# Shaping a minibinder against a UspA-family protein

The target is a nucleotide-binding universal stress protein of the UspA family from Loktanella salsilacus, and the binder is a 64-residue miniprotein.

Target sequence: MITKVMVCFDGSDHAVSALLNAADLAQKYQAALDVATVMHIDMNAIAVGGSAVMIPIHEEEAKANAEAILENAAKLVQEAGYAAPSVHVLRGTPAEAILEHAKLTNADMIVAGRRGYGTLRGMLVGSVSQKLIAHATCPVLIT

Starting design: MKRYLVELDPDTYLVMWDGELILYLGYIYGVVVNDDGSPSAFAWPEDESPDDGVSLDVAEVDDD

Structure prediction before any mutation:
Amino acid sequence: MITKVMVCFDGSDHAVSALLNAADLAQKYQAALDVATVMHIDMNAIAVGGSAVMIPIHEEEAKANAEAILENAAKLVQEAGYAAPSVHVLRGTPAEAILEHAKLTNADMIVAGRRGYGTLRGMLVGSVSQKLIAHATCPVLIT
Amino acid sequence: MKRYLVELDPDTYLVMWDGELILYLGYIYGVVVNDDGSPSAFAWPEDESPDDGVSLDVAEVDDD
């Protein structure tokens, strides 16, 4: 029984199709829709005691960009006639953050965009989608 | 454990490995992994009888 649908949304035009398909599915299941985006954080290496340490830069800007992406996603979903979704900004490595969030929130389905690949034979999906396909603990819909 | 990739249409794919799922994406899609591990997937239009459904292609996903 599907009660929570999670969709990965990065703000791209391709992701809008995935977003709206996820919203329609959630409505048909009478399930909650959860829209998640992963912050794009720039990292710099600096030396500390002879070791390299990665430091995030422009984190406040990255968070603001992620929040703007989610605000637009909620607007698109509601303008299309669906109920308002829950929205979440995720941190960390994209695939791992998505998988962890899906487990923590008990998502019953993860929806992700194709990233512009064509047919099944041409489905050389990006590293994020490959990790979702291999490691998700719930069905993955790529649309 | 084998994971299955079901092509719902040329641009839409589902990955699952056990149980059953009904999806509503213009068509109605029924996907099941039988007790013997074999997959079955069917599609039919939302406003038509499932008796006239068509089988879908299913491929194994190599997770290595």
């Amino acid at each position: 029984m599907i009660t929570k649908v999670m969709v990965c949304f990065d703000g791209s035009d391709h992701a809008v199709s995935a977003l709206l398909n996820a919203a329609d599915l959630a409505q048909k299941y009478q399930a909650a829709l959860d829209v998640a985006t992963v912050m794009h954080i720039d990292m710099n290496a600096i030396a500390v005691g002879g070791s390299a340490v990665m430091i995030p830069i422009h984190e406040e800007e990255a968070k603001a960009n992620a929040e703007a992406i989610l605000e637009n996603a909620a607007k698109l979903v509601q303008e299309a006639g669906y109920a308002a979704p829950s929205v979440h900004v995720l941190r960390g490595t994209p695939a791992e953050a998505i998988l962890e969030h899906a487990k923590l929130t008990n998502a019953d389905m993860i929806v992700a965009g194709r990233r512009g690949y064509g047919t099944l034979r041409g489905m050389l999906v990006g590293s994020v989608s490959q990790k979702l396909i291999a490691h998700a603990t719930c069905p993955v819909l790529i649309t | 454990m084998k994971r299955y990739l079901v092509e719902l249409d040329p641009d839409t794919y589902l990955v699952m490995w056990d149980g059953e799922l009904i999806l509503y994406l213009g068509y109605i899609y029924g996907v099941v992994v039988n007790d013997d591990g074999s997959p079955s997937a069917f599609a039919w239009p939302e406003d038509e009888s499932p008796d006239d459904g068509v089988s879908l292609d299913v491929a194994e996903v190599d997770d290595d």

The starting design lays its second strand alongside a target strand, with binder Tyr13 and Val15 making backbone hydrogen bonds to target Ile142 and Val140. The binder's third strand covers a nonpolar patch around target Met109 and Leu141, while its Arg3 reaches the end of the helix carrying target Ile133. All structures and outcomes here are computed, with each effect derived by comparing modelled interfaces rather than by measurement.

## The paired strand and the loop after it

The first variant combines T12W, W17F and L25K, which are predicted to hurt binding severely. Before the changes, binder Thr12 touches target Thr143, Trp17 lies on target Thr137 and Cys138, and binder Leu25 meets target Leu25 and Leu141. Afterwards the binder has no reliable placement. Extra bulk at 12 or a charge against the leucines could be responsible.

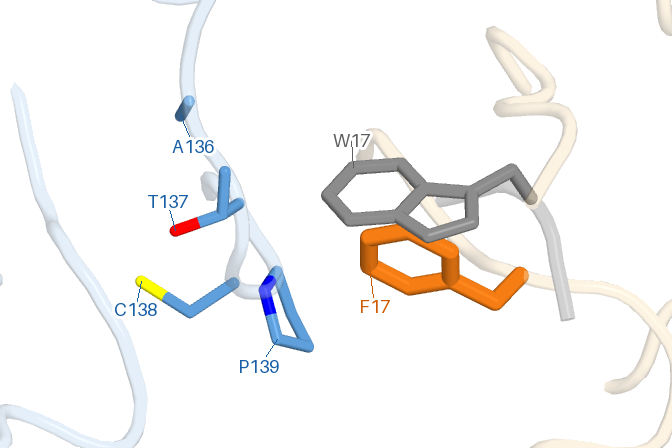
W17F beside target Ala136 to Pro139, with the old side chain gray, the new one orange and target residues blue. The close-ups each come from a single predicted structure, whose polar contacts are dashed; the discussion ignores those that don't recur across predictions.

When introduced into the starting design, W17F and L25G improve predicted binding. Phe17 keeps the tryptophan's contacts and adds target Pro139, while Gly25 gives up the leucine packing. Binder Val15, Glu20 and Ile22 gain contacts as Arg3, Met16 and Leu21 lose some, suggesting that the interface resettles. Neither change can take sole credit, but W17F alone evidently does not explain the previous failure. This variant becomes the parent sequence.

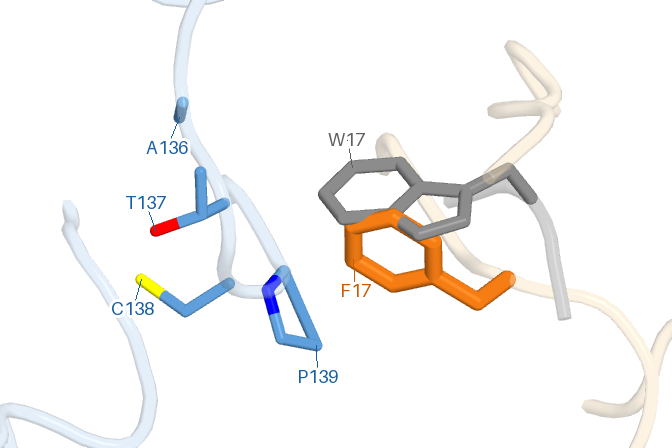
W17F next to target Thr137, Cys138 and Pro139.

Carrying V15F, F17Y and D62V, the binder is expected to interact far more weakly than the parent sequence, and its position becomes uncertain. Binder Val15 normally fits against target Ile133 and Val140, where a ring may crowd the paired strands. Tyr17 also adds a hydroxyl near the target loop, whereas binder Asp62 had only grazed target Ala134.

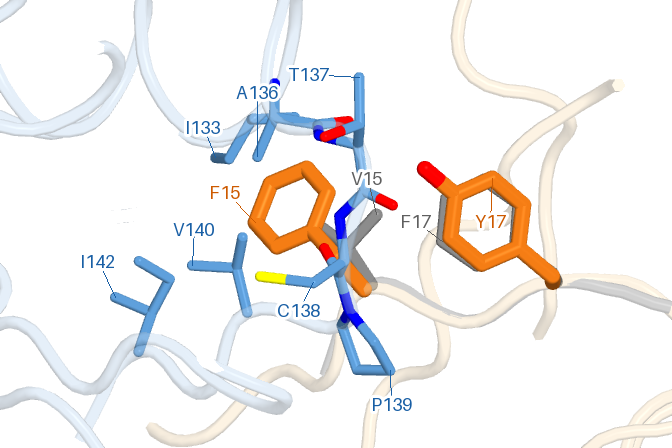
F17Y and V15F laid onto the parent's pose, near target Ile133 and Ala136 to Val140.

Once F17P, E20D and Y24L are introduced, the design becomes a much weaker binder in the prediction, with no dependable arrangement. Proline removes the ring covering the target loop, and aspartate shortens a side chain resting on target Pro139. Leucine cannot reproduce binder Tyr24's hydrogen bond to target Asn21 or its flat face against target Leu25 and Leu141.

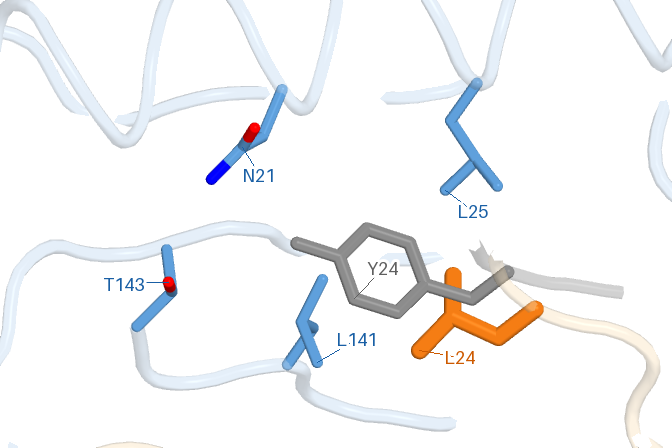
Y24L among target Asn21, Leu25, Leu141 and Thr143.

## The nonpolar patch and its edges

For the R3S, L14I and L23M variant, we'd expect binding on par with the parent's. Ile14 still meets target Leu141, and Met23 keeps both the packing and the backbone hydrogen bond with target Tyr29, as befits similar nonpolar side chains. Ser3 loses the arginine's hydrogen bonds and binder Thr12 leaves target Thr143, at little apparent net cost. The parent stays unchanged.

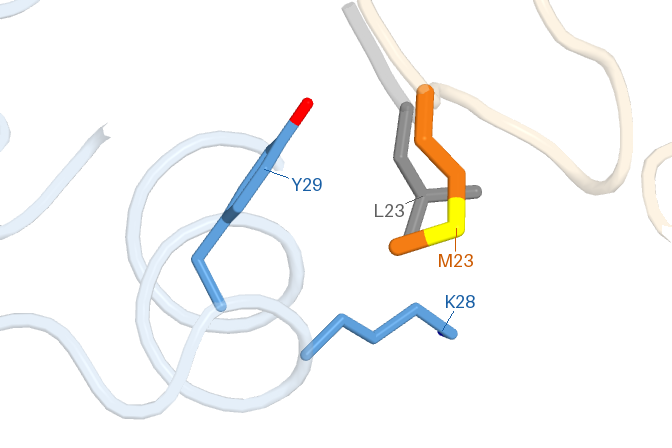
L23M beside target Lys28 and Tyr29.

The pair T12M and E20L hurts predicted binding. Met12 still touches target Thr143 and Leu20 still touches target Pro139, so the more hydrophobic side chains find no new partners. Binder Ile22 loses its contact with target Met109, which may account for the decline.

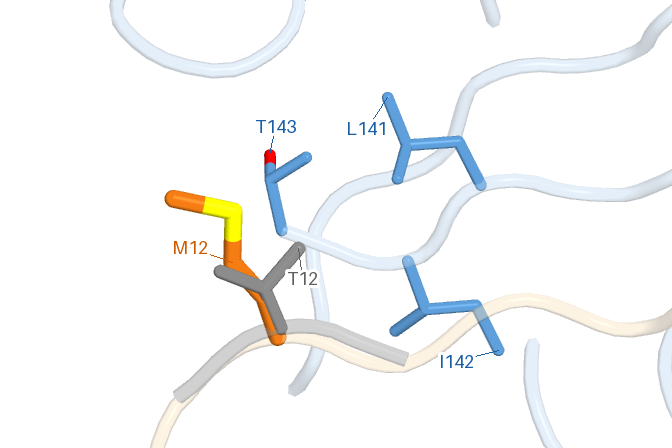
T12M alongside target Leu141, Ile142 and Thr143.

Introduced together, P10I, V15T and V61I greatly impair modelled binding and leave the docking unresolved. Binder Pro10 only brushes target Arg114, though it may stiffen its own loop. Binder Val15 and Val61 both rest on target Ile133, so threonine brings a hydroxyl into a nonpolar contact while isoleucine adds bulk.

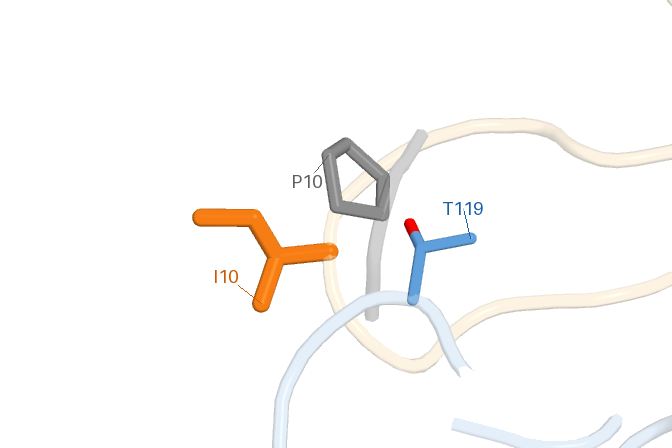
P10I laid onto the parent's pose, near target Thr119.

With L14I and Y24M, the predicted interaction is far weaker than the parent's. Ile14 keeps its contact with target Leu141, and Met24 still reaches target Leu25 and Leu141, but the hydrogen bond to target Asn21 is gone. Since L14I appeared in a neutral variant, Y24M is the likelier cause, perhaps because a flexible chain replaces a rigid polar ring.

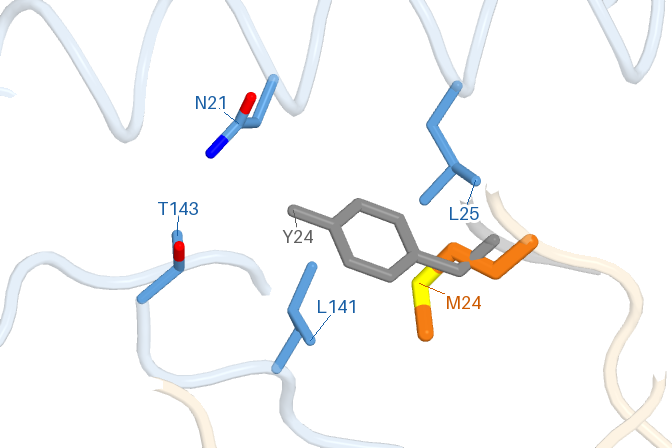
Y24M facing target Asn21, Leu25, Leu141 and Thr143.

Once L8Q, L14G and D62E are introduced, the binder is predicted to hold much less tightly and has no clear orientation. Glycine removes binder Leu14's cover over target Leu141 and may loosen the pairing strand. Binder Leu8 and Asp62 had only marginal target contacts, although a polar residue at 8 could disturb the binder's fold.

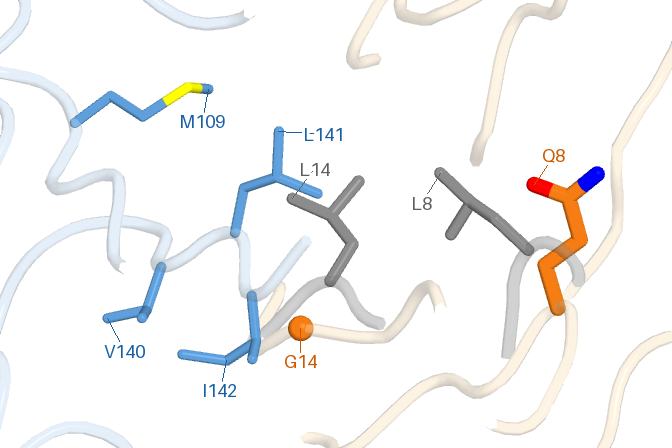
L14G and L8Q near target Met109 and Val140 to Ile142.

## The helix end and neighbouring loops

For R3M, P10S and Y24M, we'd expect far weaker binding than the parent's, and the model cannot place this variant with confidence. Met3 cannot donate the arginine's hydrogen bonds to the backbone of target Ile133 and Ala134, and Ser10 makes its loop more flexible. Y24M again accompanies a large loss.

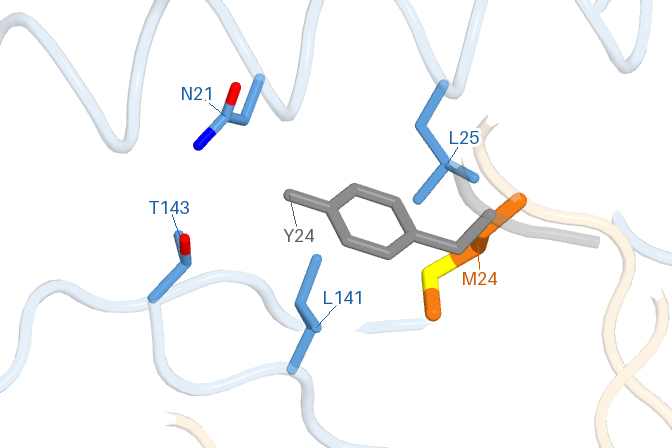
Y24M laid onto the parent's pose, among target Asn21, Leu25, Leu141 and Thr143.

The combination R3V, F17N and E20F is computed to hurt binding badly. Val3 and Asn17 both lose steady contact with the target. Phe20 stays on target Pro139, but binder Ile22 leaves target Met109. Because a variant lacking Arg3 held level earlier, losing the aromatic ring at 17 is a plausible main cause.

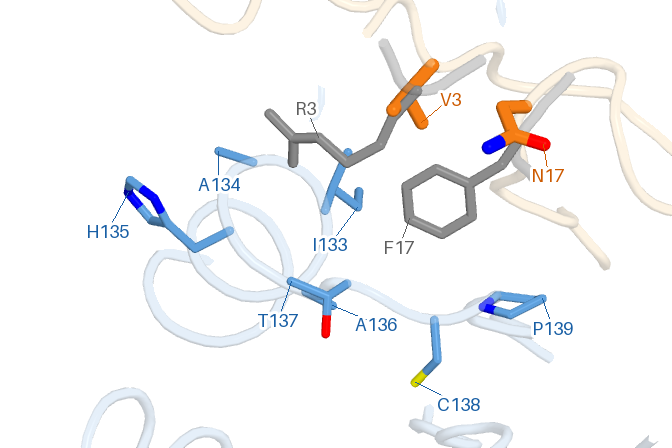
R3V and F17N along target Ile133 to Pro139.

When introduced into this binder, R3N, L5R and T12A sharply impair predicted binding, and no trustworthy complex emerges. Asn3 has less reach toward the target helix, and Ala12 offers less to target Thr143. Binder Leu5 has no steady target contact in the parent, so any harm from arginine there may come from burying a charge.

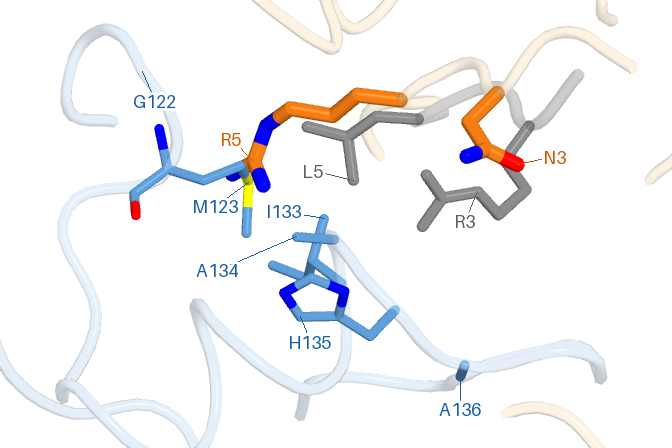
R3N and L5R laid onto the parent's pose, near target Gly122, Met123 and Ile133 to Ala136.

## The rim and the binder's framework

Carrying E20D, Y24H and D62P, the binder forms a stronger predicted interaction than the parent sequence. The changed residues themselves touch less: Asp20 only skims target Pro139, Pro62 has no steady partner, and His24 keeps target Leu141 but loses target Leu25 and the Asn21 hydrogen bond. That bond is therefore dispensable here. Binder Arg3 trades its hydrogen bond to target Ile133 for bonds to the backbone of target His135 and Ala136, which may explain the gain. All three changes enter the parent sequence.

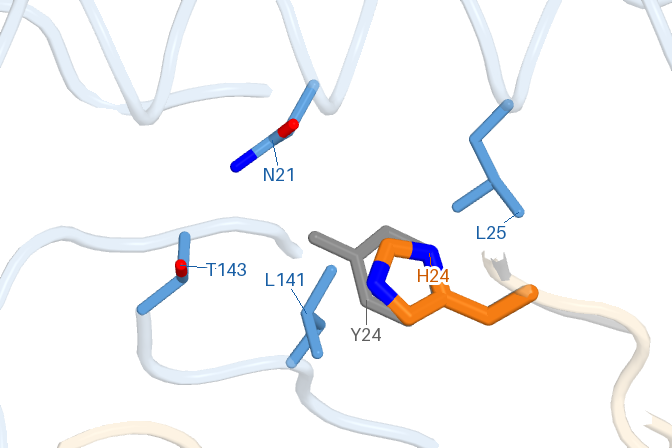
Y24H beside target Asn21, Leu25, Leu141 and Thr143.

Once F17W and E46H are introduced, the design becomes a far weaker binder in the model. Trp17 touches the same target residues as phenylalanine did, but His46 loses the glutamate's salt bridge to target Lys28. Binder Arg3 also slips back from target His135 and Ala136 to Ile133. The larger ring, the lost charge or both could be behind the drop.

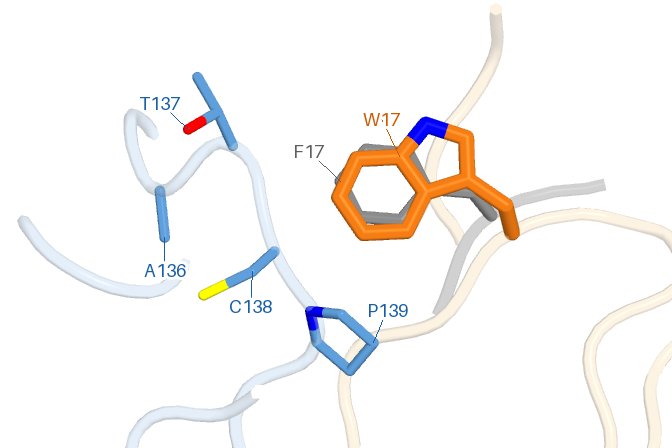
F17W against target Ala136 to Pro139.

For the G30S, V31L and S38T variant, we'd expect stronger binding than the parent's. These positions lie in the binder's fourth and fifth strands, with no steady target contact before or after. Binder His24 gains packing against target Asn21, but contacts say little else, and the benefit may come indirectly through the fold. These changes are carried forward.

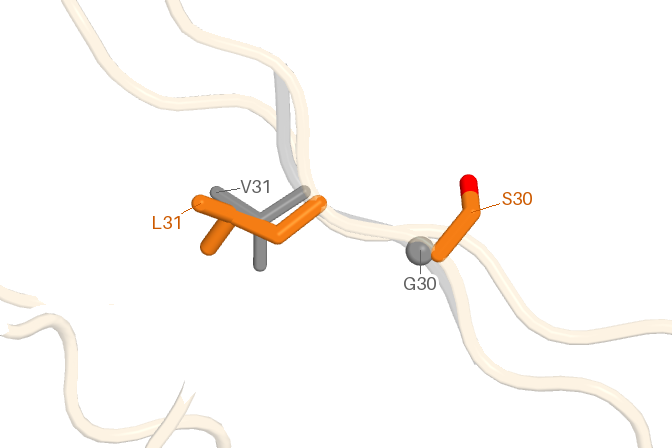
G30S and V31L, with no target residue close enough to be drawn.

Together, P10M and V15L are predicted to hurt binding severely, leaving the binder without a settled position. Met10 removes proline's restraint on the loop. Leu15 is nonpolar but longer and differently branched than valine, and may fit poorly against target Ile133 and Val140.

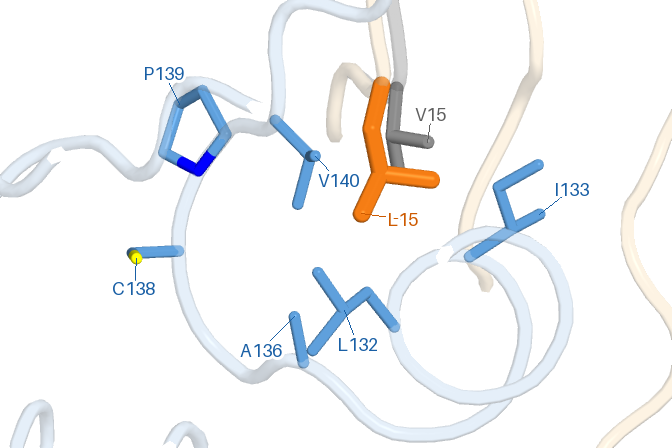
V15L laid onto the parent's pose, near target Leu132, Ile133 and Val140.

## What the target wants from a binder

The best design carries W17F, E20D, Y24H, L25G, G30S, V31L, S38T and D62P. Its interface is confidently modelled, and it is predicted to bind far better than the starting design.

Final design: MKRYLVELDPDTYLVMFDGDLILHGGYIYSLVVNDDGTPSAFAWPEDESPDDGVSLDVAEVPDD

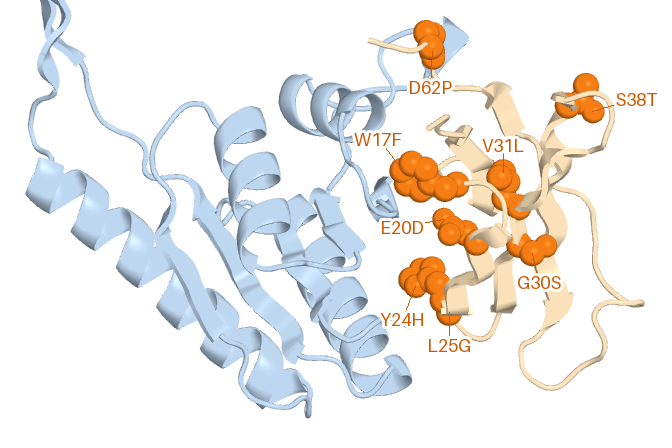
The whole final complex, with the target pale blue, the binder pale orange and the side chains that differ from the start as orange spheres.

The predictions favor a binder strand that pairs with target Val140 and Ile142 through the backbone of binder positions 15 and 13. Around it, they favor valine at 15 against target Ile133, an aliphatic side chain at 14 over target Leu141, and phenylalanine at 17 across target Thr137 to Pro139. Nonpolar residues at 22 and 23 cover target Met109 and Tyr29, and a polar ring, histidine or tyrosine, suits position 24.

At the edges, the best design has Arg3 bonding to the backbone of target Ala134 to Ala136, Asp11 forming a salt bridge with target Arg114, and Asp64 bonding to target His135. The Glu46 salt bridge does not appear in this model, so its importance is uncertain.

The predictions argue against replacing Val15 or Pro10, stripping the side chain from 14, putting a nonaromatic residue at 17 or 24, and adding hydrophobic bulk at 12 or 20. Since every variant combines changes, these preferences remain inferences.